User: What chemical problem does this site on an RpiB/LacA/LacB family sugar-phosphate isomerase pose for a nanobody?

Target: MIYLASDHAGFNLKEIAKQFLDFLEVNYTDLGTDGDEPVDYPDYAKKLVKKMNPKKDKGILFCGTGGGMCVMANRYKGIRAIVGNNEHEVILGRAHNDVNVLCLGGRLTGEKDAKKMIKIFLDTQFLGDNKYKRRIKKLDLK

Starting nanobody, numbered sequentially: QVQLQESGGGLVQAGGSLRLSCAASGSVSGLVQMGWYRQAPGKQREFVAISVQAHDFLAGSVKGRFTISRDNAKNTVYLQMNSLEPEDTAVYYCNVSLLMEDYWGQGTQVTVSA

The predicted pose of the binder on its target:
């Protein structure tokens, strides 16, 4: 399953992402926010990561820069979030680090680049090499 | 739906070369990732080489010996395998990942004799 959430600053980019996913005929669940009224981004990051099965699901979080969403999401066990600034970062995040949450900044990322990064996020496999699996196990601190 | 057709496997002596190819058909618009995995008898399927956009990833065991390439117009991925060793003996599978779904070919046998 694909989960989406945003604060008010990421709302418009989230709506563009939903239109793109509709075009791709991909199912998703939108967890809010629903408009431009100010909200607290940690509430929406928390809502998304608590819905996810980190082993099966992917999440996309939208705020002003993506940074706050990423900070909050990474506080949860099994969540591996990155801020998507370019295609290469998303490829390596997926391939090497099994990233399961992509964070995008509505103030920083244009529609075209966001669509490219989302497609790459959904299409790139984790390589599964033993060294990357070992490193990922160390991320959860237990 | 994505269908994958592999070819190019076979029997080769150690030190020899093979080239695998895999053509994707069906719902294949905008393929991001194509690649190769292999499975030796009694072992789990393992990553060999993956092409994501213009970025190539190769397993450490095959770096310097194998090369991956793509023809995006034909939706075809290639694996050039040089300096083959008996340890490379496996069934090689073509893989496409699309919209969180994995597609696999039927596999092609590569056997490297000492």
């Amino acid at each position: 399953m694909i989960y989406l959430a945003s604060d008010h600053a990421g709302f418009n980019l989230k709506e563009i992402a939903k239109q793109f996913l509709d075009f791709l005929e991909v199912n998703y669940t939108d967890l809010g926010t629903d408009g431009d009224e100010p909200v607290d981004y940690p509430d929406y990051a928390k809502k998304l990561v608590k819905k996810m099965n980190p082993k099966k699901d992917k999440g996309i979080l939208f705020c002003g820069t993506g940074g706050g969403m990423c900070v909050m999401a990474n506080r949860y066990k099994g969540i591996r979030a990155i801020v998507g600034n370019n295609e290469h970062e998303v490829i390596l995040g997926r391939a090497h680090n099994d990233v399961n949450v992509l964070c995008l900044g509505g103030r920083l990322t244009g529609e075209k680049d966001a669509k490219k990064m989302i497609k790459i996020f959904l299409d790139t496999q984790f390589l599964g090499d033993n060294k990357y699996k070992r490193r990922i196990k160390k991320l959860d601190l237990k | 739906q994505v269908q994958l057709q592999e070819s190019g496997g076979g029997l080769v002596q150690a030190g020899g070369s093979l080239r695998l190819s895999c053509a994707a058909s069906g719902s294949v618009s905008g393929l991001v990732q194509m690649g190769w995995y292999r499975q030796a008898p009694g072992k789990q399927r393992e990553f060999v080489a993956i092409s994501v956009q213009a970025h190539d990833f190769l397993a450490g065991s095959v770096k310097g010996r194998f090369t991956i390439s793509r023809d995006n117009a034909k939706n075809t991925v290639y694996l050039q395998m040089n300096s083959l060793e008996p340890e490379d003996t496996a069934v090689y599978y073509c893989n496409v990942s699309l919209l969180m779904e994995d597609y696999w070919g039927q596999g092609t046998q590569v056997t490297v004799s000492a």

Reply: Its helices and loops mix greasy side chains with charged and polar groups, so a binder must cover the former without stranding the latter. All structures and binding changes here are computed by a model, not measured.

User: Taking the start as our template, are Gln33→Leu, Val52→Ile and Leu98→Pro likely to reinforce the interaction?

Reply: No, they likely undermine it badly, and the variant cannot be placed reliably. Leucine cannot make Gln33's hydrogen bond to the target's Gln125 backbone, isoleucine adds bulk beside the target's Ile91, and proline may distort CDR3. Any could be responsible.

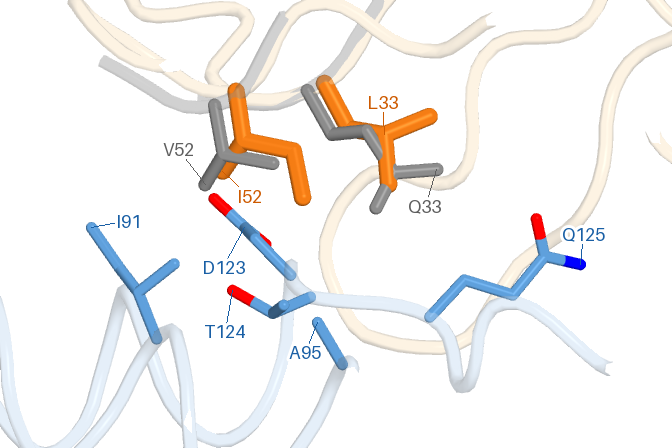
Gln33→Leu and Val52→Ile near target Ile91, Thr124 and Gln125, with old side chains gray, new ones orange and target residues blue. Here and below, any dashes link polar atoms that lie close in one sampled model; a bond that most other predictions lack is treated as absent in the text.

User: How do His55→Tyr and Ser97→Gly affect the bound state?

Reply: Its predicted stability is about the same, so the template stays. In CDR2, Tyr55 reaches the target's Ile91 as well as His88, while in CDR3, Gly97 gives up serine's hydrogen bond to the target's Asp123 backbone. These may cancel.

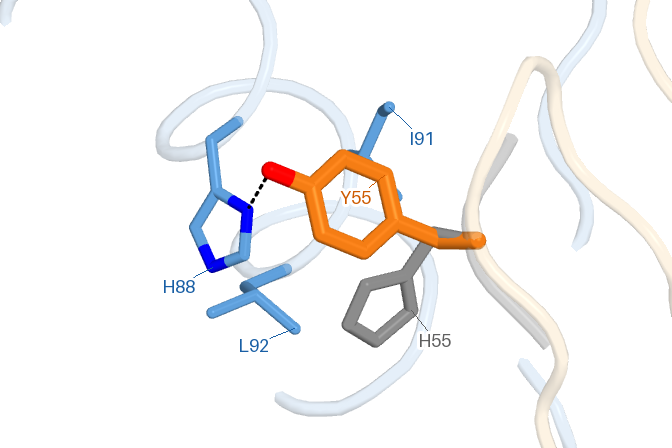
His55→Tyr beside target His88, Ile91 and Leu92.

User: Does a variant with His55→Gln, Phe57→Thr and Leu99→Arg gain or lose affinity?

Reply: It is predicted to lose a great deal, with no dependable bound structure. Phe57 covers the target's Ile91, Leu92 and Leu127, which threonine probably cannot span. Arg99 would put positive charge where leucine meets the target's Val26 and Lys119.

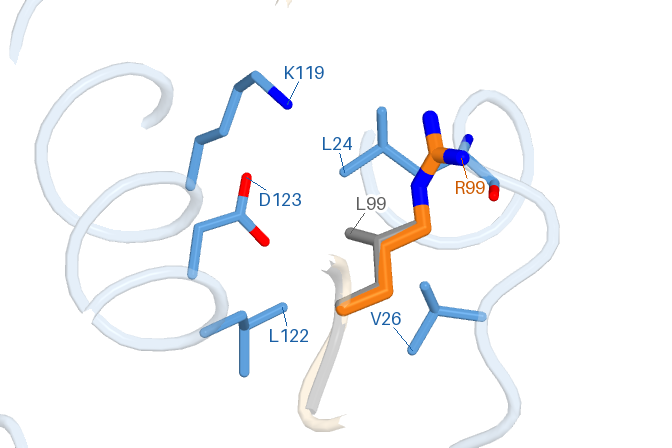
Leu99→Arg among target Leu24, Val26 and Lys119.

User: Would I regret ordering Ile50→Val, His55→Tyr and Ser97→Gly?

Reply: No, predicted binding improves, and this becomes the template. The last two were neutral together, so Ile50→Val makes the difference in this background. Valine still touches the target's Leu127, and Tyr55 now hydrogen-bonds to the target's His88. The smaller residue may let CDR2 settle better.

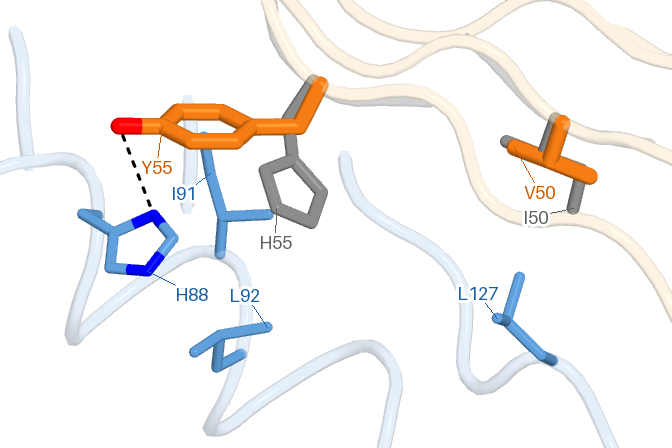
His55→Tyr and Ile50→Val with target His88, Ile91 and Leu127.

User: Gly30→Ser, Val50→Ile and Phe57→Trp: keep or toss?

Reply: Toss; modelled binding worsens sharply. Trp57 gains a hydrogen bond to the target's His96 but leaves Ile91, while the binder's Asp102 slips off the target's Gln125. Ser30 preserves a backbone bond to the target's Lys119. Added bulk at 50 and 57 may be the trouble.

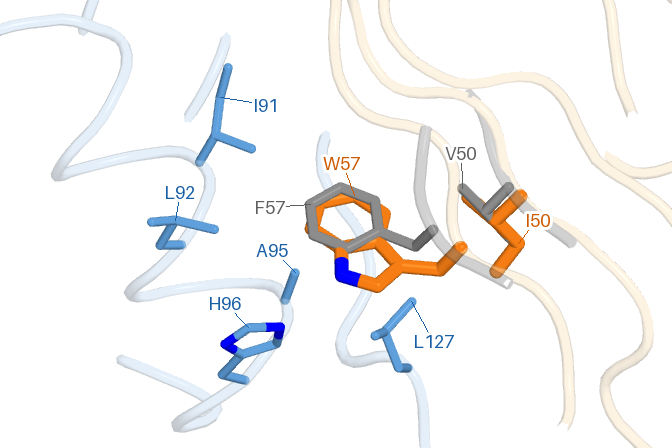
Phe57→Trp and Val50→Ile near target Ile91, His96 and Leu127.

User: True or false: Leu98→Asn with Leu99→Asn strengthens binding.

Reply: False; predicted binding is far weaker, and the docking is uncertain. Leu99 lies against the target's Val26 and Lys119, a greasy contact less suited to an amide. Leu98 only grazes the target but may shape CDR3.

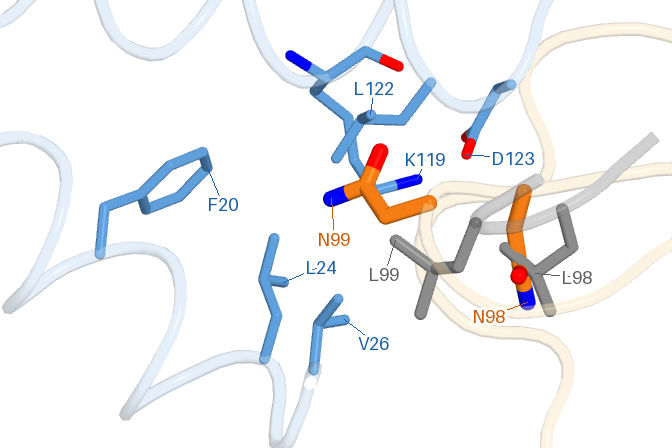
Leu98→Asn and Leu99→Asn, overlaid on the template's pose, near target Val26, Lys119 and Asp123.

User: Are Ser29→Phe, Phe57→Gln and Asp102→Glu likely to reinforce the interaction?

Reply: Yes, likely reinforced, and all three enter the template. In CDR1, Phe29 meets the target's Phe23, whereas serine had no lasting contact. Gln57 trades phenylalanine's hydrophobic contacts for hydrogen bonds to the target's His96 and Tyr132. Glu102 stays against the target's Gln125. The credit cannot be divided.

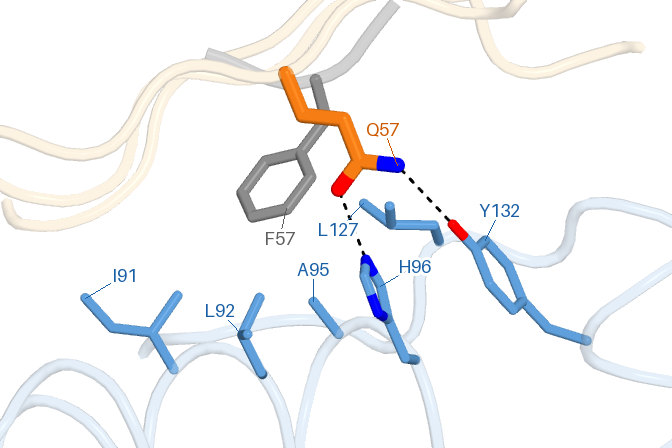
Phe57→Gln with target His96, Leu127 and Tyr132.

User: What do Val52→Leu and Gln53→Phe do to the bound state?

Reply: The model finds it destabilised. Leu52 keeps the target's Ile91 but loses Thr124. Phe53 moves from the target's Ile120 to Glu87, a charged neighbour that its ring cannot hydrogen-bond with.

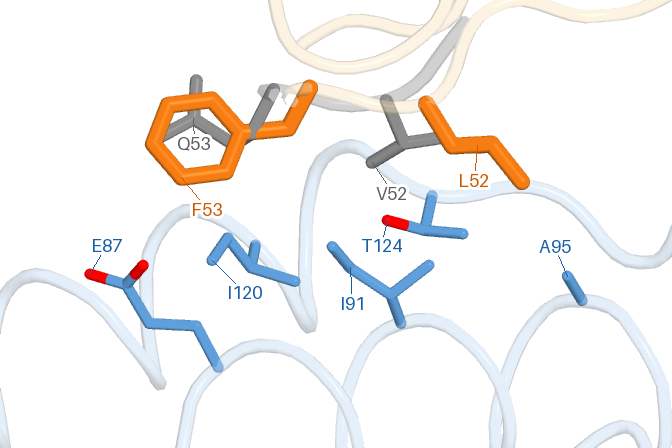
Gln53→Phe and Val52→Leu near target Glu87, Ile91 and Ile120.

User: Is affinity gained or lost with Val52→Ile and Leu99→Asn?

Reply: Lost, by prediction. Ile52 keeps valine's contacts. Asn99 still touches the target's Val26 and adds a hydrogen bond to Lys119, but the binder's Gly30 loses its backbone bond to that lysine. The exchange may not repay the loss of leucine's greasy surface.

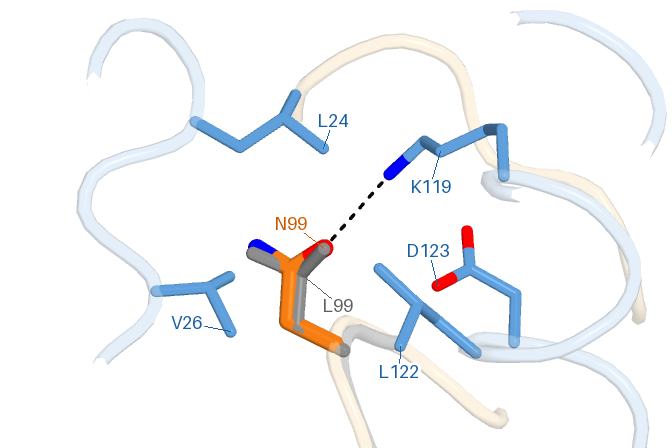
Leu99→Asn beside target Val26, Lys119 and Asp123.

User: Would I regret ordering Tyr55→Phe with Leu98→Asn?

Reply: Probably; computed binding gets much worse, with no trustworthy arrangement. Phenylalanine keeps the ring that lies on the target's His88, Ile91 and Leu92, dropping only the hydroxyl. Every variant replacing Leu98 has lost its pose, which suggests a structural role, though it never changes alone.

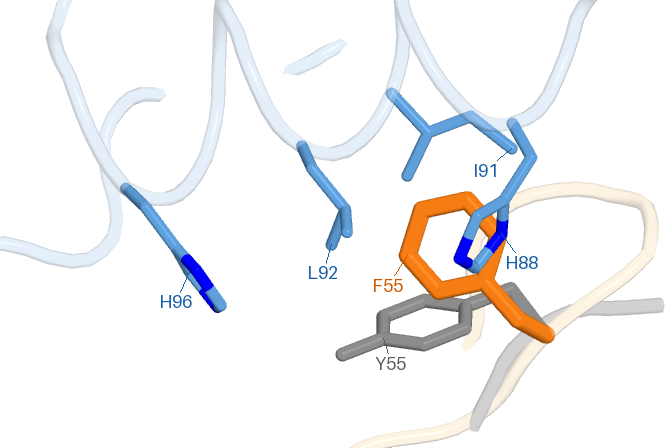
Tyr55→Phe, overlaid on the template's pose, with target His88, Ile91 and Leu92.

User: Keep or toss Gly30→Glu and Val32→Asn?

Reply: Keep; predicted binding improves, making this the template. Asn32 retains valine's contacts with the target's Ile120 and Asp123 and adds a hydrogen bond to the aspartate. Glu30 keeps the backbone bond to the target's Lys119, whose charge may suit it. The binder's Gln53 also gains a hydrogen bond to the target's Glu87.

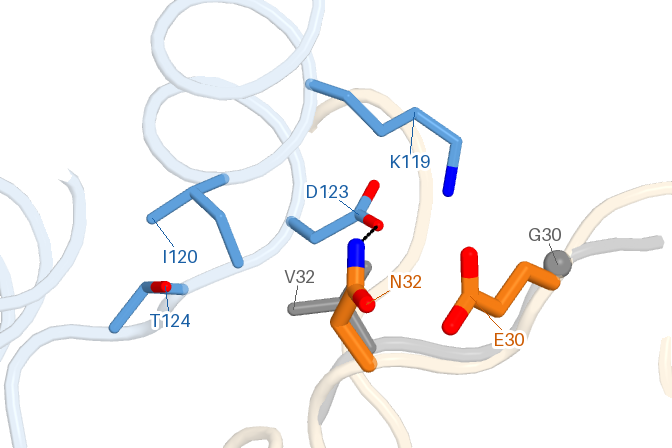
Val32→Asn and Gly30→Glu near target Lys119, Ile120 and Asp123.

User: True or false: Gln33→Leu, Gln53→Asn and Tyr55→Glu strengthen binding.

Reply: False; it is expected to be much weaker. Leu33 forfeits the bond to the target's Gln125 backbone, and the shorter Asn53 hardly reaches Glu87 or Ile120 on the target. Glu55 bonds to the target's His88 but leaves Leu92, and the binder's Gln57 loses its bond to the target's Tyr132.

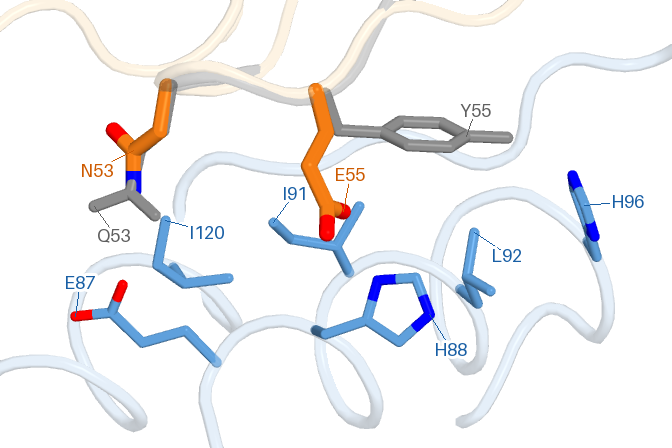
Tyr55→Glu and Gln53→Asn near target Glu87, His88 and Leu92.

User: Are Asn32→Arg, Tyr55→Gln and Asn95→Asp likely to reinforce the interaction?

Reply: No, they likely weaken it greatly. Arg32 loses the bond to the target's Asp123 and sits near Lys119, where like charges probably repel. Gln55 keeps the target's His88 but abandons Ile91 and Leu92. Binder position 95 makes no stable contact either way.

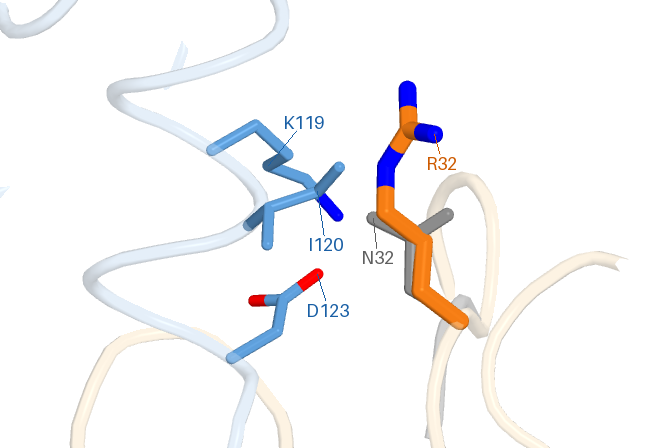
Asn32→Arg beside target Lys119, Ile120 and Asp123.

User: How does the bound state fare with Phe29→Lys, Val50→Phe and Tyr55→Leu?

Reply: It is predicted to be destabilised. Lys29 gives up the target's Phe23 and Leu24 and only brushes the like-charged Lys119. Phe50 adds contact with the target's Ala95, and Leu55 keeps tyrosine's neighbours, so position 29 is the clearest suspect, though untested alone.

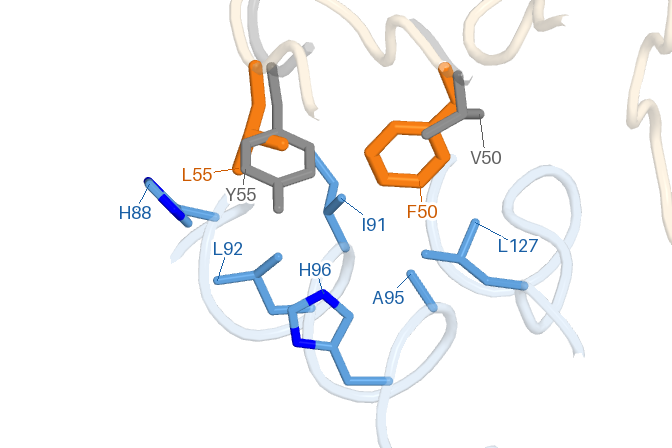
Tyr55→Leu and Val50→Phe with target His88, Leu92, Ala95 and Leu127.

User: Do Asn95→Ser and Val96→Arg gain or lose affinity?

Reply: They lose predicted affinity. Neither binder position touches the target consistently before or after, so the contacts do not explain it.

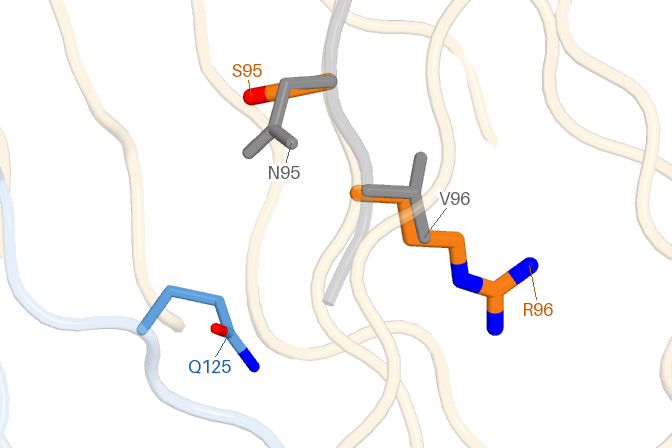
Val96→Arg and Asn95→Ser, shown with target Gln125.

User: Which design comes out best overall?

Reply: The template carrying Ser29→Phe, Gly30→Glu, Val32→Asn, Ile50→Val, His55→Tyr, Phe57→Gln, Ser97→Gly and Asp102→Glu. It is predicted to bind far better than the start, with a confidently modelled interface.

Its sequence: QVQLQESGGGLVQAGGSLRLSCAASGSVFELNQMGWYRQAPGKQREFVAVSVQAYDQLAGSVKGRFTISRDNAKNTVYLQMNSLEPEDTAVYYCNVGLLMEEYWGQGTQVTVSA

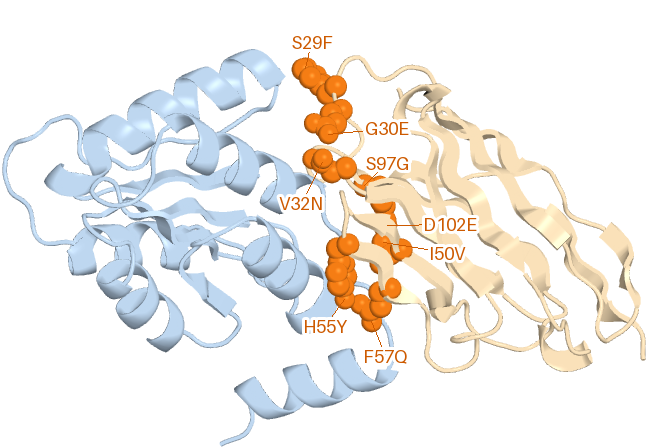
The final complex, target pale blue and binder pale orange, with side chains that differ from the start as orange spheres.

User: What does this target want from a binder?

Reply: The predictions favor hydrophobic cover from Phe29 on the target's Phe23 and Leu24, Tyr55 on its His88, Ile91 and Leu92, and compact valines at 50 and 52 on its Leu127 and Ile91. Leu99 and Met100 anchor CDR3, adding backbone bonds to the target's Asp123 and Leu122.

They also favor amides that reach polar partners on the target: Asn32 for Asp123, Gln33 for the Gln125 backbone, Gln53 for Glu87, and Gln57 for His96 and Tyr132.

They disfavor positive charge near the target's Lys119, extra bulk at binder positions 50 and 52, polar replacements for Leu99, and changes to Leu98. Since mutations come in groups, most of these preferences remain inferences.